Mutations in a minibinder against a bacterial protein-tyrosine-phosphatase

The target was a bacterial protein-tyrosine-phosphatase with this sequence: MIKIMFVCHGNICRSPMAEALFRHMIREEGLSDKVFIDSSATSYEEIGNPVHPGTRNKLKKYGISVDNMFASKLKRSDLDEFDYIFTMDQNNMNNIKREFSEVDQTKVMKFMDLTDHPRDIADPWYTGNFDQTYDDIHESCLCLMKIIKDRLKV

The starting minibinder had 67 residues: GEEARVREVFSVAMEVARRLVEEFGVSLEEIERLAREAAGGETELTEDVGVRIVAAFNRRKFELAAQ

A model of the two together, with the target as the first chain:
């Protein structure tokens, strides 16, 4: 079982989008029994809140529901349990480094670093642009799918 | 470390509680009840207890905002 964690500041916009989209893609490939996907936050402010309407409405256009997803906090144990931990921006990276400084973090990297154009995924909380956020996330999801299929030898 | 995370999560819990009281008129008695129920009988103020309390307060806030 390959375990993947997506992380952003609040776990209501970017990381739930990545989780839901990539889980959908894994299911379409018939790989649900081989890949576990979750998401969490670097902060506490949104814990327990549902996915932001912007993300929910964007994914609904593709038939992807997030109605059963709620914000949770990244835990120290997640750094041991998960094989990949993908952040959305450099601030997420800095927060994880500071909060969990005593733990090996070689599995933690920015999601867009998988692509040919490493960069931050802008926070649509501030930009209002959930379409751009989706396009960025989808681009890296395509790269991640290739990596996962290669690791699974499928 | 651990002490800093505990202080941070309870600081957030207090801020959400303040908003429940000021913006939604929730009584201090209800705030206390929500916190006690979320803690589930735990007497130590741990990060995990704080997380449960923040989630309970945010859930209540979401319910009230939908009315």
């Amino acid at each position: 079982m390959i375990k993947i964690m997506f992380v952003c500041h609040g776990n209501i916009c970017r990381s739930p989008m990545a989780e839901a989209l990539f889980r959908h893609m894994i299911r379409e490939e018939g790989l649900s029994d081989k890949v576990f996907i979750d998401s969490s936050a670097t902060s506490y402010e949104e814990i327990g809140n549902p996915v932001h309407p912007g993300t929910r409405n964007k994914l609904k256009k593709y038939g992807i529901s997030v109605d059963n997803m709620f914000a949770s906090k990244l835990k120290r144990s997640d750094l041991d349990e998960f094989d990949y931990i993908f952040t959305m921006d450099q601030n997420n990276m800095n927060n994880i480094k500071r909060e969990f400084s005593e733990v090996d973090q070689t599995k933690v990297m920015k999601f867009m670093d998988l692509t040919d154009h490493p960069r931050d995924i802008a926070d649509p909380w501030y930009t209002g642009n959930f379409d751009q956020t989706y396009d960025d996330i989808h681009e890296s999801c395509l790269c991640l799918m290739k990596i996962i299929k290669d690791r699974l030898k499928v | 470390g651990e002490e800093a995370r505990v202080r941070e999560v309870f600081s957030v819990a207090m801020e959400v509680a303040r908003r429940l009281v000021e913006e939604f008129g929730v009584s201090l008695e209800e705030i206390e009840r929500l916190a006690r129920e979320a803690a589930g009988g735990e007497t130590e103020l741990t990060e995990d207890v704080g997380v449960r309390i923040v989630a309970a307060f945010n859930r209540r806030k979401f319910e009230l905002a939908a009315q």

Every structure and every verdict on binding here came from a computed prediction of the interface, not from measurement.

Mutant 1. Changing binder valine 9 to isoleucine and valine 12 to isoleucine was computed to be unfavorable relative to the starting design, which remained the parent. Both valines, in helix 1, had rested against target Tyr44, and the mutant could not be placed reliably on the target. The extra carbon on either side chain may have crowded the ring.

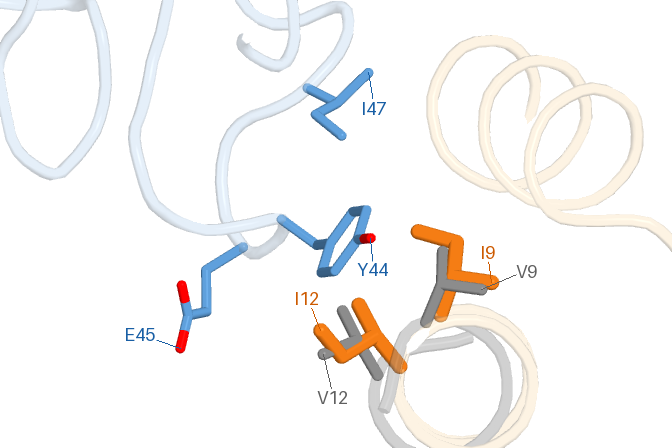
Binder valines 9 and 12 to isoleucine near target Tyr44, Glu45 and Ile47, with old side chains in gray, new ones in orange and target residues in blue. In every panel, a dashed line is a polar contact in that particular model; the text goes by what most predictions agree on, which may be fewer bonds.

Mutant 2. With valine 12 to methionine and asparagine 58 to lysine, computed binding went down sharply. In the parent, Val12 touched target Tyr44, while Asn58 in helix 3 hydrogen-bonded to the backbone of target Glu45 and Ile47 and lay against target Asn49. No dependable complex emerged. A long, charged lysine probably could not replace the short amide, though the methionine may have contributed.

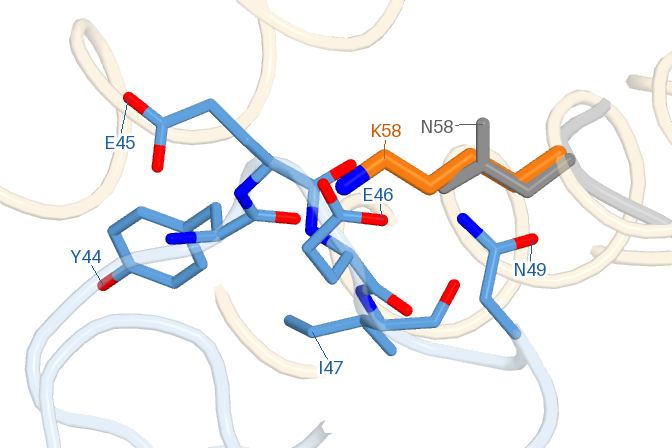
Binder asparagine 58 to lysine, overlaid on the parent's pose, with target Glu45, Ile47 and Asn49.

Mutant 3. The modelled interaction got weaker with glutamate 8 to tyrosine and valine 12 to methionine. Both original helix 1 residues had bordered target Tyr44, and the mutant's position was uncertain. The added bulk may have fitted poorly around the ring, but the two effects could not be separated.

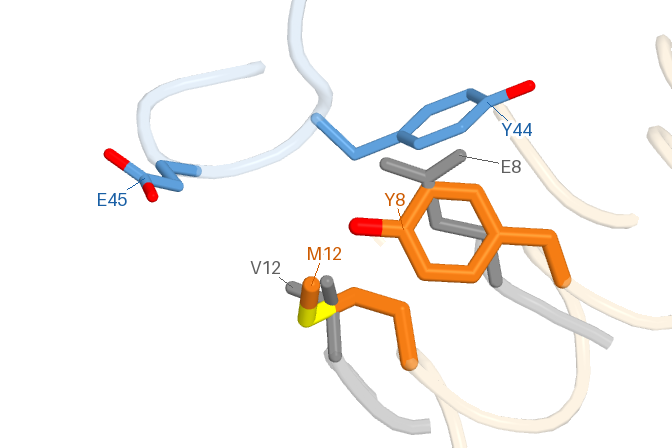
Binder glutamate 8 to tyrosine and valine 12 to methionine, with target Tyr44 and Glu45.

Mutant 4. Asparagine 58 to phenylalanine, made alone, was expected to reduce affinity greatly. A phenyl ring cannot form the hydrogen bonds that the amide had made to the backbone of target Glu45 and Ile47, and no convincing bound arrangement was found. This stretch of target loop appeared to need a compact polar partner.

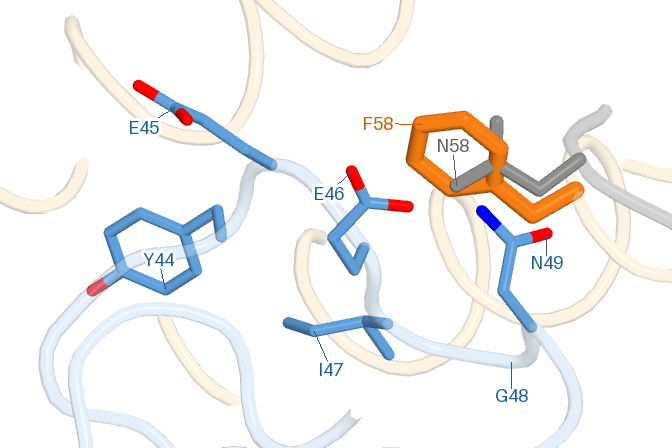
Binder asparagine 58 to phenylalanine beside the target segment from Tyr44 to Asn49.

Mutant 5. With alanine 55 to glutamine and phenylalanine 62 to asparagine, computed binding went up. In helix 3, Gln55 leaned on target Ile47 as the alanine had, while Asn62 exchanged packing against target Pro50 for a hydrogen bond to target Asn49. Binder Arg5 also gained a hydrogen bond to the backbone of target Glu99. The new polar contacts plausibly helped, although this comparison isolated neither mutation. The mutant became the parent.

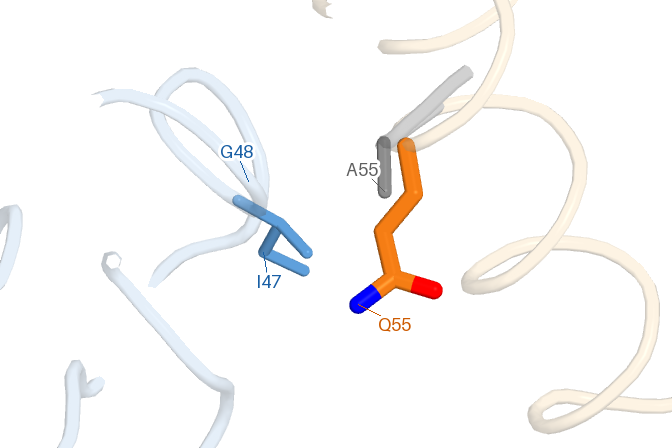
Binder alanine 55 to glutamine, with target Ile47 and Gly48.

Mutant 6. Valine 9 to isoleucine together with glutamate 47 to valine was computed to be highly unfavorable. Binder Glu47, in helix 3, had both packed against target Tyr44 and hydrogen-bonded to it, and binder Val9 had touched the same residue. The mutant had no trustworthy placement. Valine cannot supply that hydrogen bond, a likely cost, although Ile9 may also have interfered.

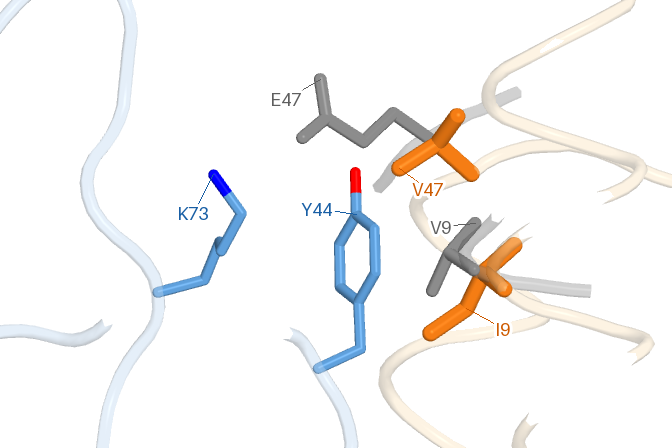
Binder glutamate 47 to valine and valine 9 to isoleucine, with target Tyr44 and Lys73.

Mutant 7. Glycine 1 to tyrosine made the modelled interaction weaker. At the binder's amino terminus, the glycine had only grazed target Glu99 and Glu102, and the tyrosine only brushed target Ser101. Such marginal contacts did not explain the loss.

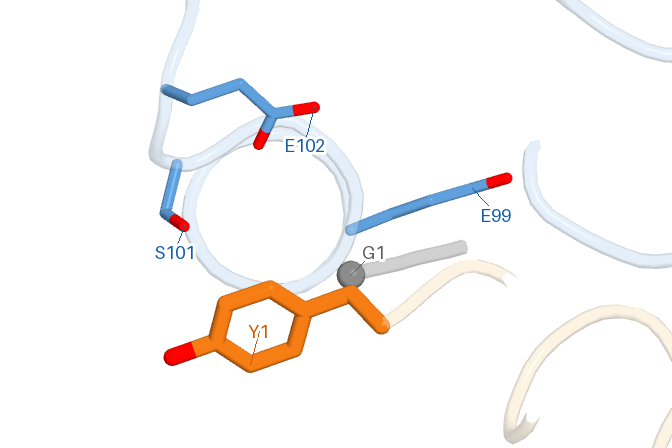
Binder glycine 1 to tyrosine, with target Glu99, Ser101 and Glu102.

Mutant 8. Computed binding fell steeply with glutamine 55 to valine and asparagine 58 to aspartate. Gln55 had lain against target Ile47, but the mutant could not be positioned with confidence. Aspartate keeps the shape of asparagine while losing its hydrogen-bond donor, and it would bring negative charge toward a target loop containing Glu45 and Glu46. Valine, a poorer helix former than glutamine, may have added to the cost.

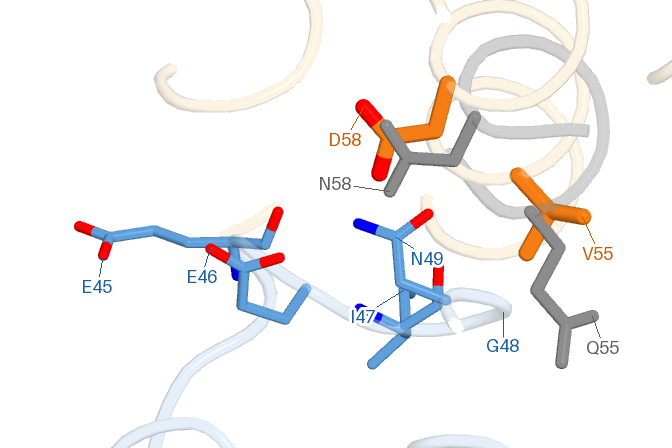
Binder asparagine 58 to aspartate and glutamine 55 to valine, with the target segment from Glu45 to Asn49.

Mutant 9. Valine 9 to glutamate and valine 12 to glutamate were together expected to reduce affinity severely. Both valines had covered target Tyr44, with Val12 also reaching target Glu45, and no reliable complex was obtained without them. Two carboxylates probably made a poor wall for an aromatic ring, particularly on an already acidic loop.

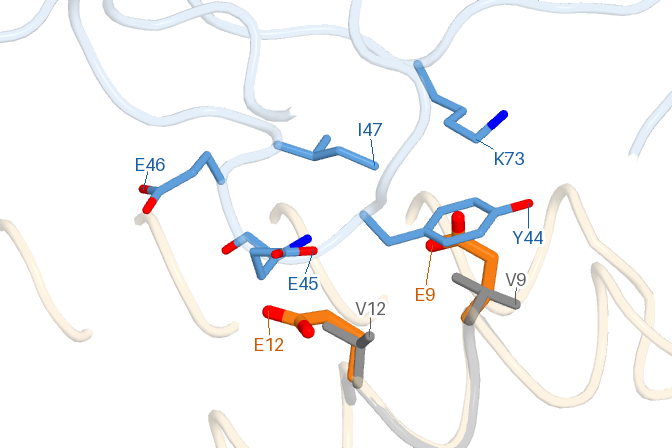
Binder valines 9 and 12 to glutamate, overlaid on the parent's pose, with target Tyr44, Glu45, Glu46, Ile47 and Lys73.

Mutant 10. The single mutation glutamate 47 to methionine left the modelled interaction much weaker. Methionine offers similar length but no carboxylate to accept a hydrogen bond from target Tyr44, and the binding mode became uncertain. Packing alone seemed insufficient here, in keeping with mutant 6.

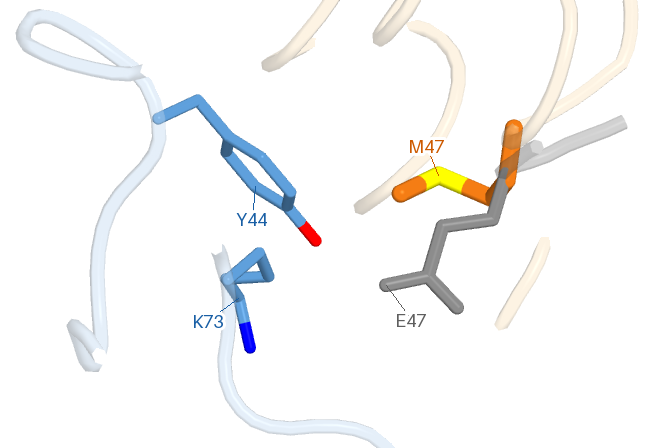
Binder glutamate 47 to methionine, with target Tyr44 and Lys73.

Mutant 11. Combining valine 9 to leucine with glycine 50 to valine was computed to be strongly unfavorable. Val9 had touched target Tyr44, whereas binder Gly50, in helix 3, had no consistent target contact. The mutant lacked a credible bound structure. Leucine may have fitted the tyrosine poorly, or the new side chain at position 50 may have disturbed the binder's own packing.

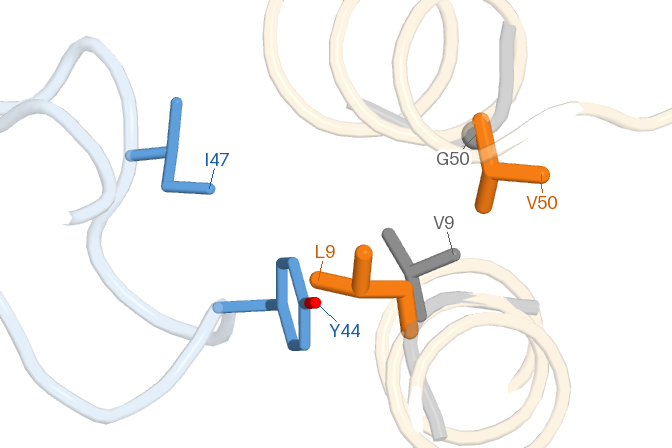
Binder valine 9 to leucine and glycine 50 to valine, overlaid on the parent's pose, with target Tyr44 and Ile47.

Mutant 12. Arginine 5 to glutamate with asparagine 62 to leucine left computed binding essentially unchanged, and the parent was kept. Arg5, in helix 1, had hydrogen-bonded to the backbone of target Glu99, packed against Glu99 and Phe100, and formed a salt bridge with target Glu102. Glu5 still touched target Glu99, now with like charges close together, while Leu62 traded the bond to target Asn49 for contact with target Pro50. Either the lost interactions mattered little or the changes offset each other.

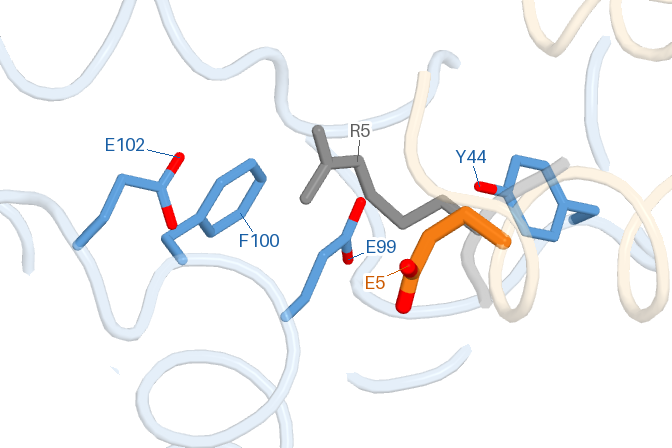
Binder arginine 5 to glutamate, with target Tyr44, Glu99, Phe100 and Glu102.

Mutant 13. Returning glutamine 55 to alanine was expected to enhance affinity, and this mutant became the parent. Both side chains rested on target Ile47, so the contacts did not account for the gain, though alanine's small size and preference for helices may have helped. The binder now differed from the start only by phenylalanine 62 to asparagine, which isolated that mutation as a predicted improvement.

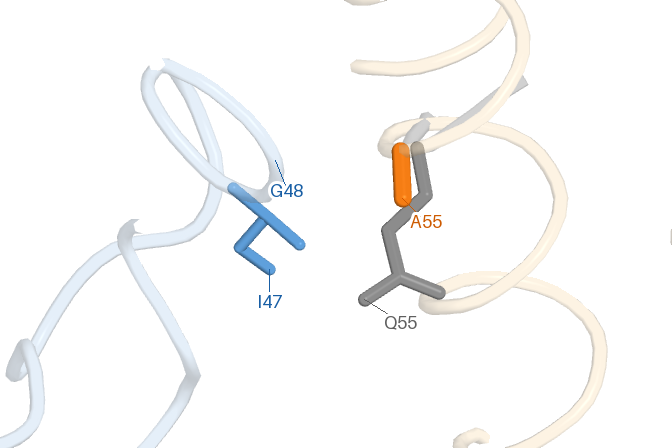
Binder glutamine 55 to alanine, with target Ile47 and Gly48.

Mutant 14. After valine 54 to phenylalanine, computed binding went far down. This helix 3 valine had made only glancing contact with target Tyr44 and Ile47, yet the larger residue left no well-defined complex. Light contact apparently did not mean that there was room for a ring.

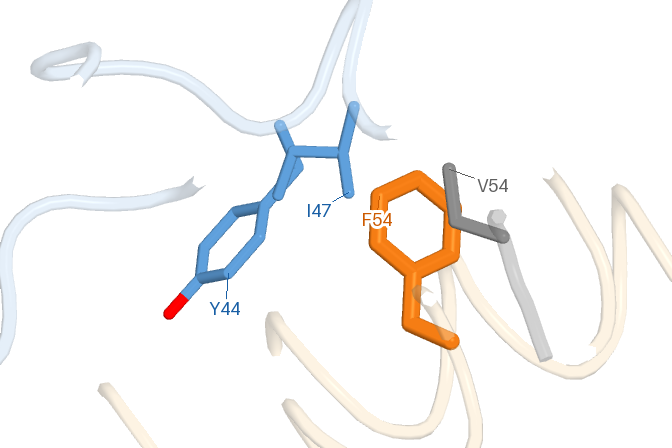
Binder valine 54 to phenylalanine, with target Tyr44 and Ile47.

Mutant 15. Glutamate 8 to lysine plus asparagine 58 to serine made the modelled interaction far weaker. The binder adopted a different pose. Whereas Glu8 had lain on target Tyr44 and near the like charge of target Glu99, Lys8 formed a salt bridge with target Asp38 and hydrogen bonds to target Ser72 and the Ser39 backbone. Ser58 bonded to the target backbone at Gly48 instead of Glu45 and Ile47. These new contacts seemed a poor substitute for the original fit.

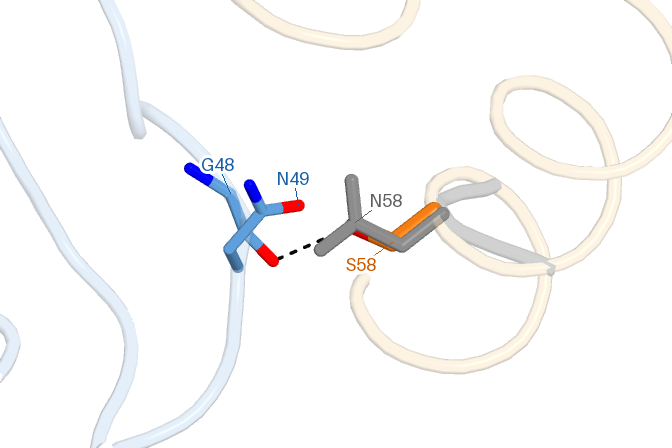
Binder asparagine 58 to serine, with the parent overlaid on the new pose, near target Gly48 and Asn49.

Mutant 16. Valine 12 to asparagine with glutamate 47 to glutamine was computed to be very unfavorable. Asn12 still touched target Tyr44 but no longer Glu45. Gln47 kept a hydrogen bond to target Tyr44 and replaced the like-charge approach to target Glu99 with another, yet stopped packing against the tyrosine. Binder Arg5 also lost its packing on target Phe100. The lost packing may have outweighed the added bond, though neither mutation was tested alone.

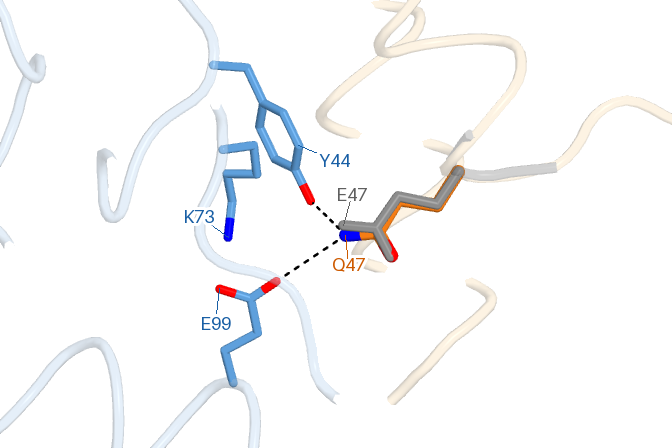
Binder glutamate 47 to glutamine, with target Tyr44, Lys73 and Glu99.

Mutant 17. Asparagine 62 to tryptophan was expected to reduce affinity by a large margin. The indole lay against target Pro50, and the hydrogen bond to target Asn49 disappeared. Leucine had made the same exchange in mutant 12 without a net penalty, albeit alongside another mutation, so tryptophan's bulk may have mattered as well as the missing bond.

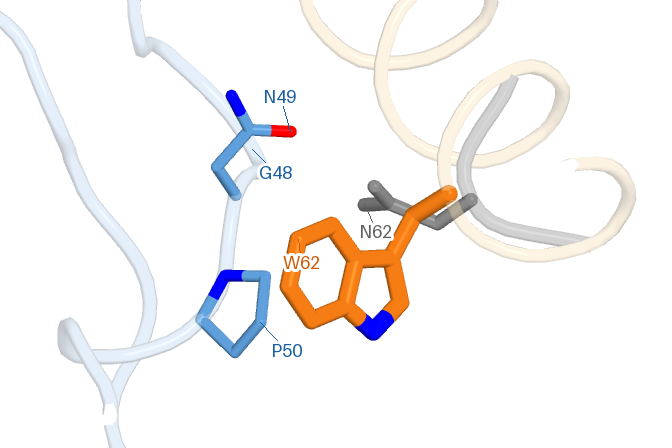
Binder asparagine 62 to tryptophan, with target Gly48, Asn49 and Pro50.

Mutant 18. With valine 54 to tyrosine, the modelled interaction got much weaker. The valine's faint contacts with target Tyr44 and Ile47 gave way to an uncertain placement of the whole binder. As with phenylalanine, the ring was probably too large for the site.

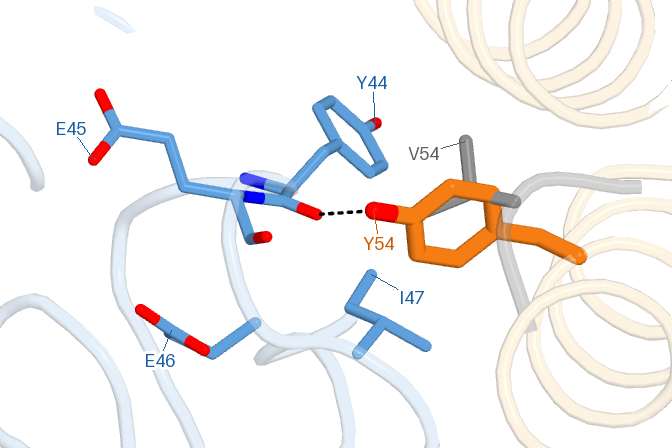
Binder valine 54 to tyrosine, with the target segment from Tyr44 to Ile47.

Mutant 19. Arginine 5 to asparagine together with alanine 55 to glycine was computed to be favorable, and both mutations were retained. Asn5 gave up the arginine's hydrogen bond, packing and salt bridge, and only skimmed target Tyr44 and Glu99. Gly55 scarcely reached target Ile47 and Gly48, where alanine had packed against Ile47. The sparser contacts did not explain the gain, and neither mutation could be credited separately.

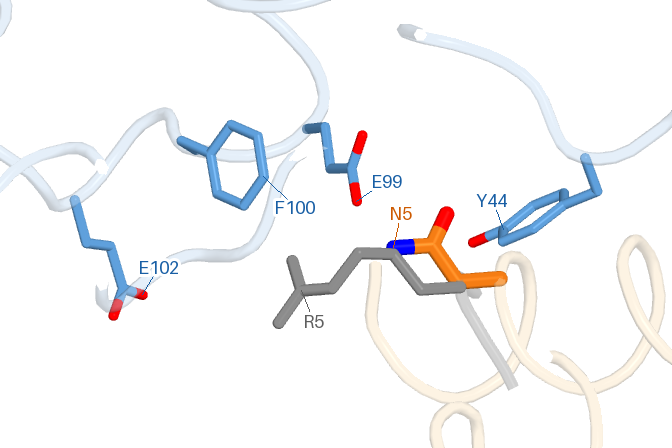
Binder arginine 5 to asparagine, with target Tyr44, Glu99, Phe100 and Glu102.

Mutant 19 was the best design overall, with a confidently modelled interface and predicted binding far stronger than at the start. It carried arginine 5 to asparagine, alanine 55 to glycine and phenylalanine 62 to asparagine.

Its sequence was: GEEANVREVFSVAMEVARRLVEEFGVSLEEIERLAREAAGGETELTEDVGVRIVGAFNRRKNELAAQ

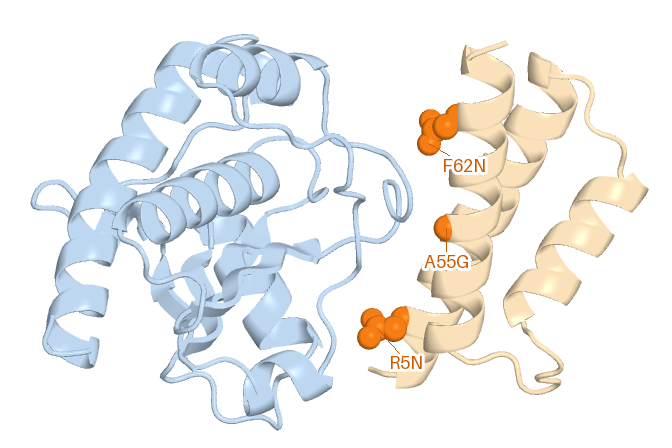
The whole final complex, with the target in pale blue, the binder in pale orange and side chains that differ from the start as orange spheres.

The predictions favored a binder fitted closely to the target loop from Tyr44 to Pro50. Binder Glu8, Val9, Val12, Glu47 and Val51 surrounded target Tyr44, with the valines supplying compact nonpolar surfaces and Glu47 providing both packing and a hydrogen bond. Val51, which also touched target Ile47 and Lys73, was never varied, and the preferences at positions 8, 9 and 12 rested on double mutants. Farther along helix 3, short neutral amides were favored: Asn58 for the backbone of target Glu45 and Ile47, and Asn62 for target Asn49. A small residue suited position 55, and position 5 did not need its salt bridge, at least in the combinations tried.

The predictions argued against larger or polar residues at binder positions 9 and 12, aromatic rings at 54 and 62, tyrosine at 1, and every tested replacement of Glu8, Glu47 or Asn58. Overall, they favored keeping the snug enclosure of the target tyrosine and meeting the rest of its loop with small side chains and well-placed amides.